# A minibinder for the Fervidicoccus fontis hydrogenase maturation protease

The binder covers a target surface made of an exposed strand edge, the loops beside it and parts of nearby helices. The target is the hydrogenase maturation protease of Fervidicoccus fontis, and the binder has 65 residues. Every structure and outcome here is computed, and nothing is measured.

Target sequence: MMIQEKLKNLLNEKKALIICLGNELREDDGVGPYICDKLNCKNTVSVDVPENLNNKAFSFQPDVIVIIDSVDFGASPGSILITEGISDKTSISIHKLPIRLIFDAVGLKAEKIFLIGIQPKSLNFGEQLSEEVKNSADFLIEQIKEQFSCL

Starting binder: MKKEKIYFEDGEEQIAVYDKDGKLSFDATPENRKELNDLLDRDGVVHFYDEDGNLVYTAFRLPQN

Folding the sequences together gives this model.
Amino acid sequence: MMIQEKLKNLLNEKKALIICLGNELREDDGVGPYICDKLNCKNTVSVDVPENLNNKAFSFQPDVIVIIDSVDFGASPGSILITEGISDKTSISIHKLPIRLIFDAVGLKAEKIFLIGIQPKSLNFGEQLSEEVKNSADFLIEQIKEQFSCL
Amino acid sequence: MKKEKIYFEDGEEQIAVYDKDGKLSFDATPENRKELNDLLDRDGVVHFYDEDGNLVYTAFRLPQN
Repeated sequence: MMIQEKLKNLLNEKKALIICLGNELREDDGVGPYICDKLNCKNTVSVDVPENLNNKAFSFQPDVIVIIDSVDFGASPGSILITEGISDKTSISIHKLPIRLIFDAVGLKAEKIFLIGIQPKSLNFGEQLSEEVKNSADFLIEQIKEQFSCL
Repeated sequence: MKKEKIYFEDGEEQIAVYDKDGKLSFDATPENRKELNDLLDRDGVVHFYDEDGNLVYTAFRLPQN
């Protein structure tokens, strides 16, 4: 029910890989890279698009992959969306994204894939996050640090 | 472009759309966006379901400061 409990269920006592997506030059689309930079863990990776994943980051096999990105779902800026798990059976949210094909190509497998999306305010050219998005990113960073086994 | 239907808790429909880069977006009417935000303002949380009644997403509004 509460977001903290949801995040705990995703991450606590799990071997997780966090993949942060986005373009740092497009204001709130840089929220993913912002989060991974602040986490500063070896079991995180930041790329602008999934096609640019680095094979070396995947020498360990996670139980869970968490993708963090900006998502426009029509809510006020800084609102957070969390999926129930992206698998062949349960999620419709990333079906057209070739993420599983890319994961297979780099030798990355996990039982569950989750998306954490942050509603952007602005995606214009610029390196700064809006205040609303930055506040939500900082909250997520703090909660992830409590549950995530940073390597 | 691919479209997938999802539903608010009260049965209101929203359409998830994926762009050419695979980024998820929702193609909601002004009415659906207002309802979503009213629910988030009231409850801080909204659940989204597919046509079969499976929970697929949960949205959260963090308290302002």

Each candidate makes paired edits to the best design so far, initially the starting binder, and is compared with it.

## The strand pairing and its surroundings

Binder Y18 lies against target S93, I94 and K96 and hydrogen-bonds to that segment's backbone. Binder T58, in strand 5, pairs its backbone with target I82. After Y18N/T58W, how well is the binder predicted to bind?

Result: Probably about as well as before, so the starting design stays. N18 loses the tyrosine's contacts, while W58 keeps the pairing and reaches target K6, T83 and E84. Gain and loss may cancel.

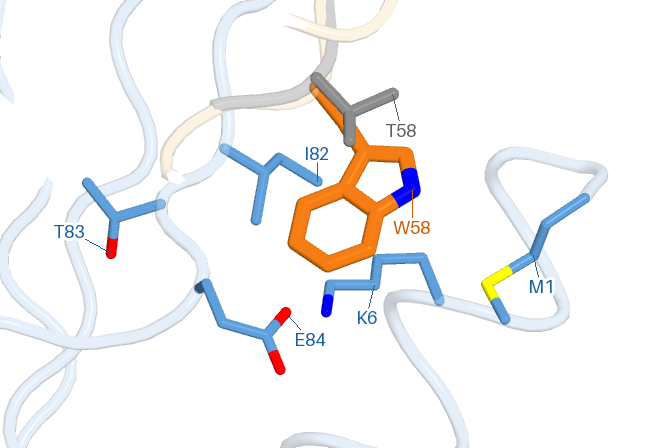
T58W near target K6, I82, T83 and E84, with the old side chain gray, the new one orange and the target's residues blue. Dashes in these pictures mark polar contacts in a single prediction; some don't hold up in repeat predictions, and the text doesn't count them.

Binder helix residue L40 grazes target A75 and S79, and loop residue R61 hydrogen-bonds to target S76 and S79. Is L40Q/R61E predicted to harm or help the complex?

Result: Very harmful. No reliable binding arrangement emerges, so contacts cannot explain the loss. Glutamate cannot donate arginine's hydrogen bonds, and glutamine might weaken the binder's core.

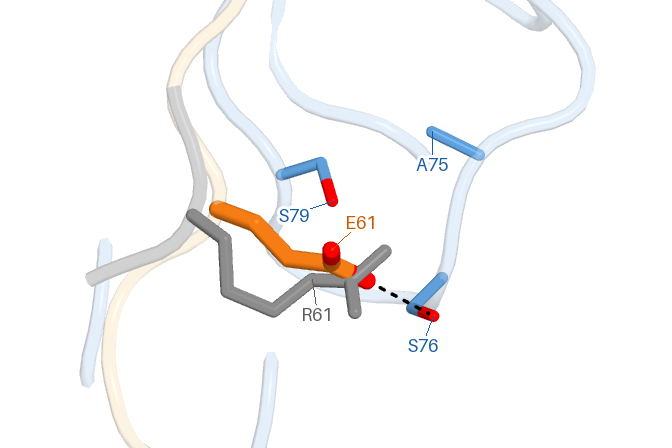
R61E near target A75, S76 and S79.

Binder K5 has no lasting target contact, while V56 in strand 5 pairs with the backbone of target E84. Is K5W/V56N good or bad news for predicted binding?

Result: Bad news. N56 keeps the pairing and W5 gains nothing, but the binder shifts, losing contacts with target S70, F73 and L81. Asparagine suits strands less than valine, which may contribute.

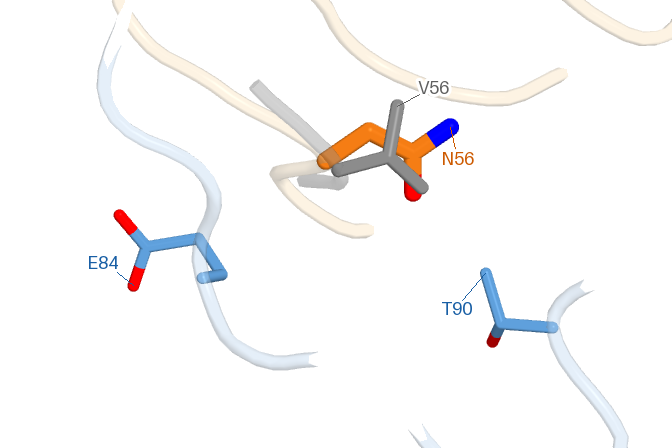
V56N near target E84 and T90.

Binder H47 in strand 4 makes no regular target contact, and A59 in strand 5 touches target F73. Is H47K/A59V positive, negative or null for predicted affinity?

Result: Null, most likely, and it is not kept. K47 stays clear of the target. V59 adds target L81, suggesting room for a slightly larger hydrophobic group.

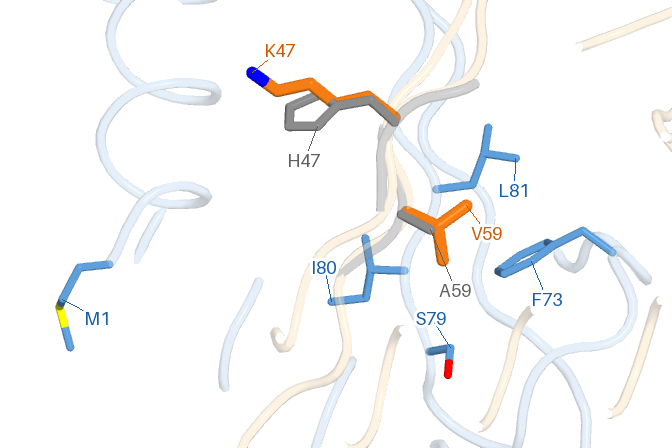
A59V and H47K near target M1, F73 and L81.

Binder E4 in strand 1 rests against target I92, while H47 sits outside the interface. Is E4V/H47I predicted to bind better, worse or the same?

Result: Much worse. Neither new residue holds a target contact, and binder A59 leaves target F73. Valine may be too short, but these small losses hardly explain the size of the drop.

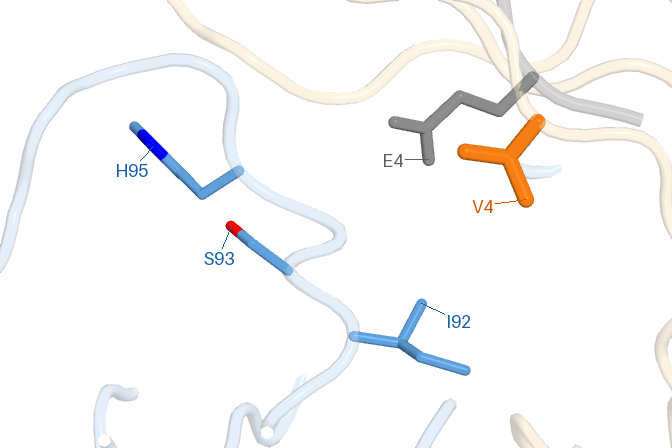
E4V near target I92, S93 and H95.

Binder L24 in strand 3 touches target V71, and T58 pairs with target I82. Does the model class L24Q/T58A as affinity-enhancing, affinity-reducing or neutral?

Result: Affinity-reducing. A58 keeps the pairing, but polar Q24 leaves V71. The binder moves, and its K23 loses salt bridges to target D29 and D69. Leucine may help position that neighbouring lysine.

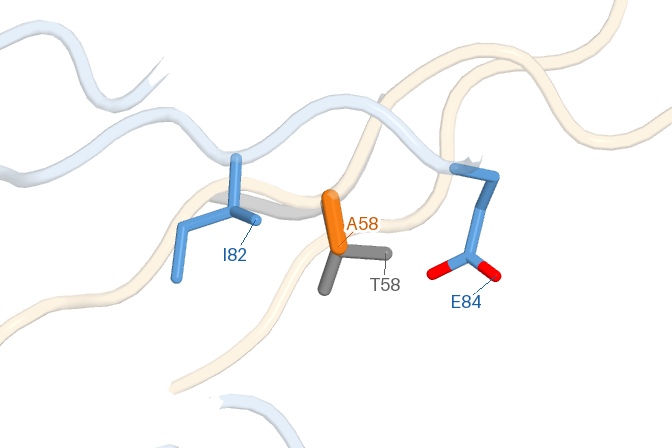
T58A near target I82 and E84.

## The helix and the C-terminal end

Binder helix residue L36 meets target F73 and A75, while loop residue L62 nestles among target I3, I80, S136 and F139. After L36A/L62M, how well is the binder predicted to bind?

Result: Probably less well. A36 no longer reaches the target, and M62 retains only I80 and F139. The binder shifts and its K23 salt bridges break. Looser hydrophobic contact at either site could be responsible.

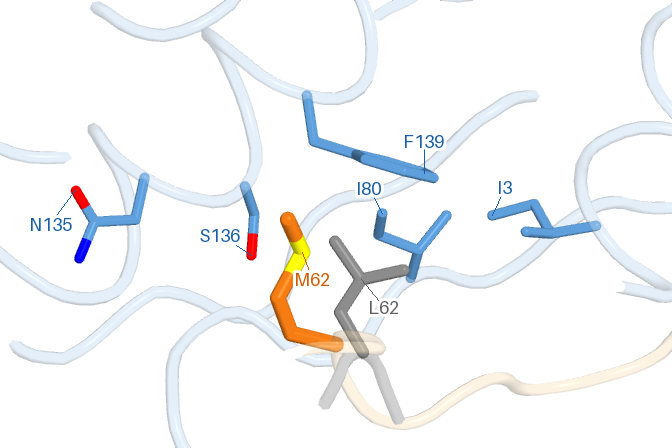
L62M near target I3, I80, S136 and F139.

Binder loop residue N54 has no persistent target contact, and L62 occupies the hydrophobic patch around target I80. Is N54H/L62V predicted to harm or help the complex?

Result: Helpful, and this becomes the best design so far. H54 stays off the target, and V62 keeps I80, S136 and F139 but releases I3. Binder Y18, L24 and P63 gain target L97, L115 and F139, respectively. Compact valine may let the binder settle closer, though H54 could contribute.

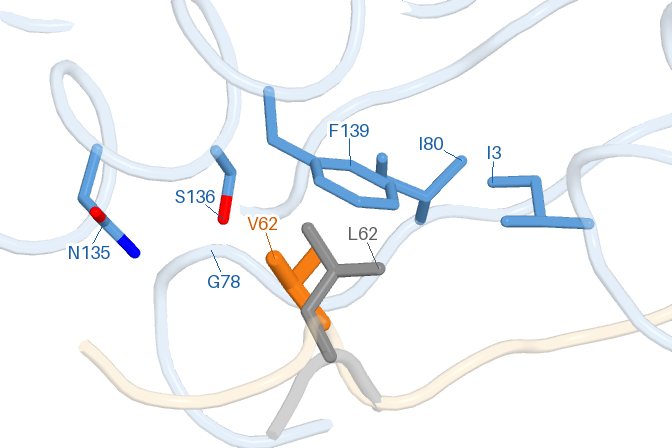
L62V near target I3, I80, S136 and F139.

Binder helix residue R33 now forms a salt bridge with target D72 and touches G74. Binder F60 in strand 5 pairs with target I80 and lies against I3, K6 and I82. Is R33E/F60Y good or bad news for predicted binding?

Result: Bad news. E33 loses the salt bridge, Y60 loses target K6, and binder P63 leaves target F139. Placing an acid near D72 is a plausible cost.

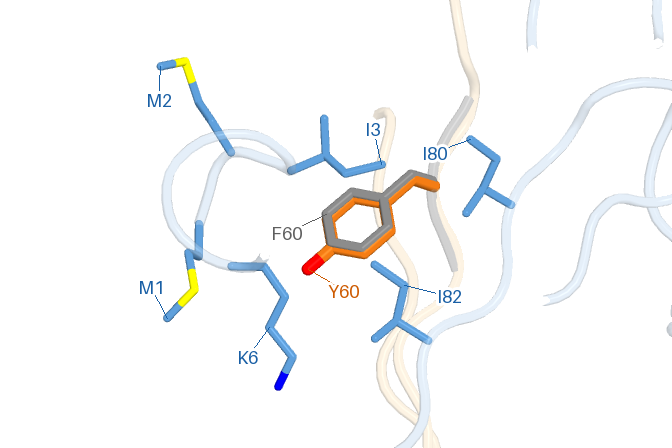
F60Y near target I3, K6, I80 and I82.

Binder M1 has no stable target contact, while F60 lies against target I3, K6 and I82. Is M1P/F60Y positive, negative or null for predicted affinity?

Result: Negative, most likely. P1 gains no contact and Y60 keeps all of phenylalanine's, so the contacts leave this decline unexplained.

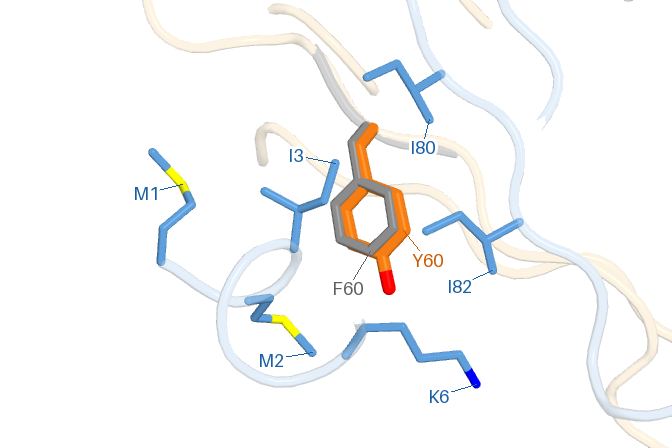
F60Y beside target I3, K6, I80 and I82.

## The binder's sheet and flanking loops

Binder F26 in strand 3 pairs with the backbone of target D72 and contacts F73 and L81. Binder A59 also touches F73. Is F26I/A59W predicted to bind better, worse or the same?

Result: Worse. I26 loses its contacts, and W59 touches target F73 and A75. The binder shifts, breaking its K23 bridge to target D29. A ring at 59 apparently cannot replace the one at 26, and may crowd the site.

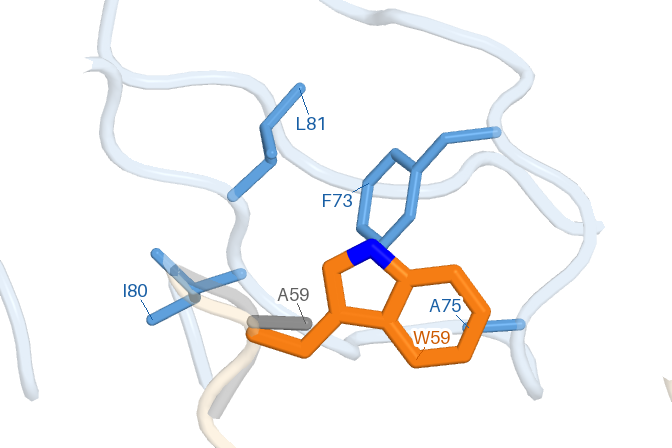
A59W near target F73, A75 and L81.

Binder K23 in strand 3 bridges to target D29 and D69 and hydrogen-bonds to S70. Binder helix residue N37 bonds to the backbone of target G74 and S76. Does the model class K23E/N37D as affinity-enhancing, affinity-reducing or neutral?

Result: Strongly affinity-reducing. E23 loses the bridges and puts negative charge near D69, probably causing repulsion. D37 still bonds to S76 but not G74, perhaps because it lacks asparagine's amide donor.

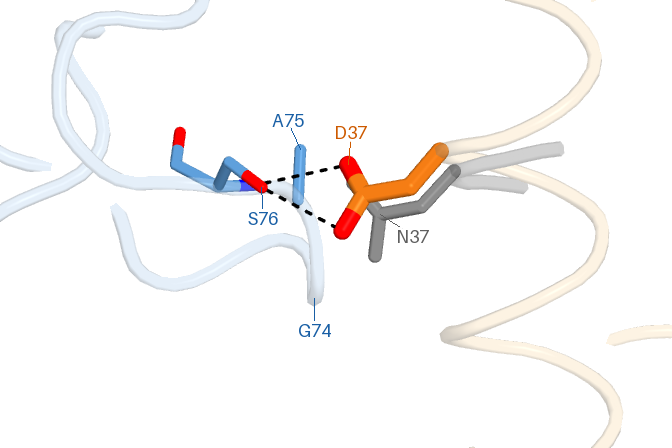
N37D near target G74, A75 and S76.

Binder loop residue K20 only brushes target P98, and F60 contacts target I3, K6, I80 and I82. After K20E/F60Y, how well is the binder predicted to bind?

Result: Probably better, and this becomes the best design so far. Both positions keep their contacts, leaving the gain unexplained. Since F60Y also appears in two poorer candidates, the charge reversal at 20 may matter, but it is never tested alone.

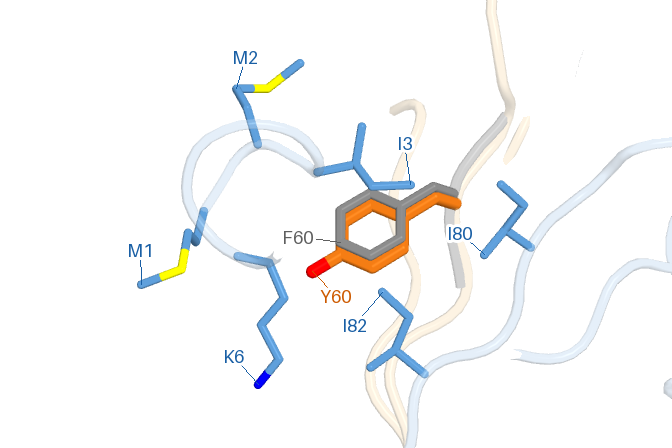
F60Y with target I3, K6, I80 and I82.

Binder K23 still bridges to target D29 and D69, while V56 pairs with target E84 and now touches I92. Is K23E/V56I predicted to harm or help the complex?

Result: Very harmful. The binder shifts, leaving E23 only skimming target S93 and H95. I56 keeps the pairing but loses I92. Both K23E candidates fall sharply, which suggests that the acidic site needs its positive partner.

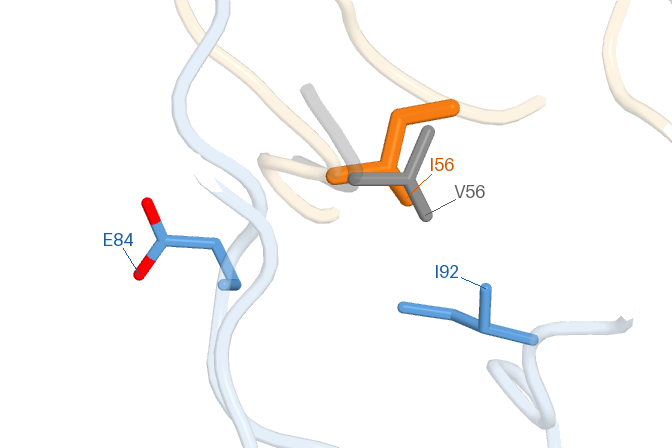
V56I near target E84 and I92.

Binder D19 in strand 2 and G22 in strand 3 both lightly touch target P98. Is D19W/G22L good or bad news for predicted binding?

Result: Very bad news. W19 reaches target I86 and L115, but L22 finds no partner and the binder moves. Its Y18 leaves target L97, and its K23 loses the bond to target S70. Bulky residues may distort the turn leading into K23.

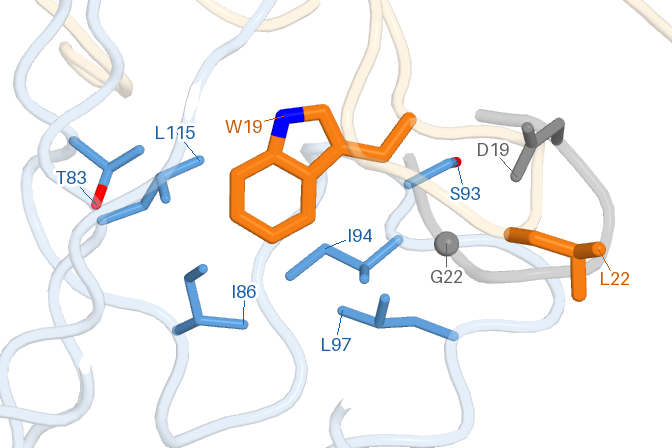
D19W and G22L near target I86, L97 and L115, with the old binder laid onto the new pose.

Binder loop residue D21 sits near the like-charged target E51, and L36 covers target F73, G74 and A75. Is D21E/L36V positive, negative or null for predicted affinity?

Result: Null, most likely, and it is not kept. E21 grazes target V49, P50 and E51, while V36 retains only A75. Binder F48 gains target L81, and binder Q64 loses a bond to target N135. These changes may balance.

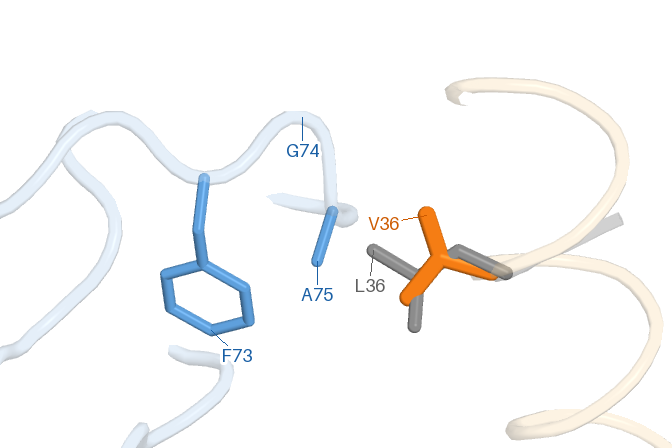
L36V near target F73, G74 and A75.

Binder F26 pairs with target D72 and contacts F73 and L81, while V45 in strand 4 grazes target M1. Is F26L/V45A predicted to bind better, worse or the same?

Result: Much worse. L26 keeps D72 and F73 but loses L81, and A45 leaves the target. Binder Y18 and L24 also lose target L97 and L115. As with F26I, an aliphatic group seems to fill this site poorly, though A45 might also loosen the fold.

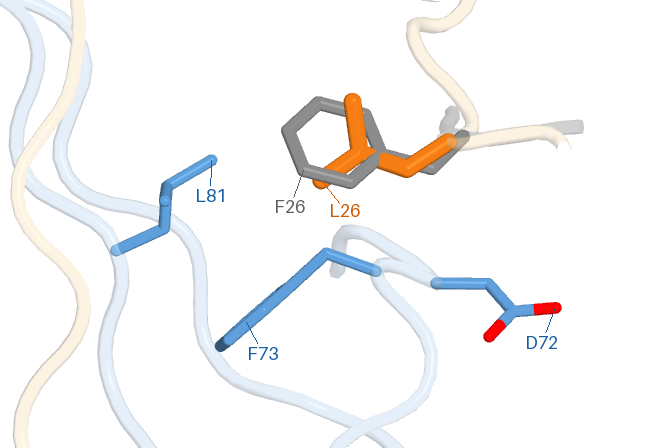
F26L near target D72, F73 and L81.

## What the target wants

The best design overall carries K20E/N54H/F60Y/L62V. It is predicted to bind far better than the start, with a confidently modelled interface.

Final binder: MKKEKIYFEDGEEQIAVYDEDGKLSFDATPENRKELNDLLDRDGVVHFYDEDGHLVYTAYRVPQN

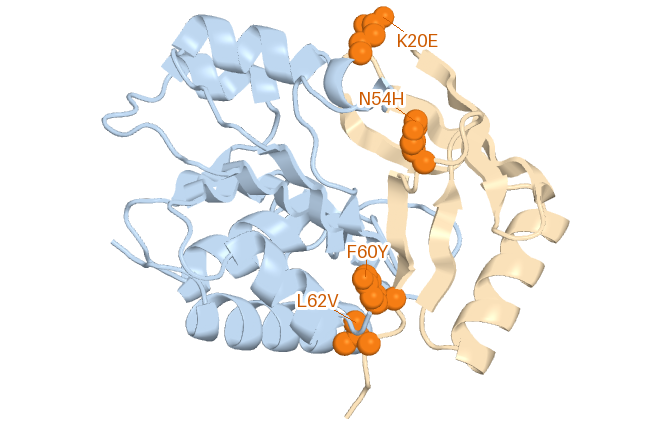
The final complex, with the target pale blue, the binder pale orange and the side chains that differ from the start as orange spheres.

The predictions favor a binder whose strand 5 pairs through positions 56, 58 and 60 with target E84, I82 and I80. They favor lysine at binder 23 for target D29 and D69, leucine at 24 for V71 and L115, and phenylalanine at 26 for F73 and L81. At the C-terminal end, they favor an aromatic ring at 60 against target I3, K6 and I82, and compact valine at 62 against I80 and F139. Along the target's F73–S76 loop, the best design keeps a hydrophobic residue at 36 and hydrogen-bond donors at 37 and 61.

The predictions argue against acids at binder 23, 33 or 61, loss of the ring at 26, and bulky groups at 19 and 22. Because edits always come in pairs, each single-position preference remains an inference.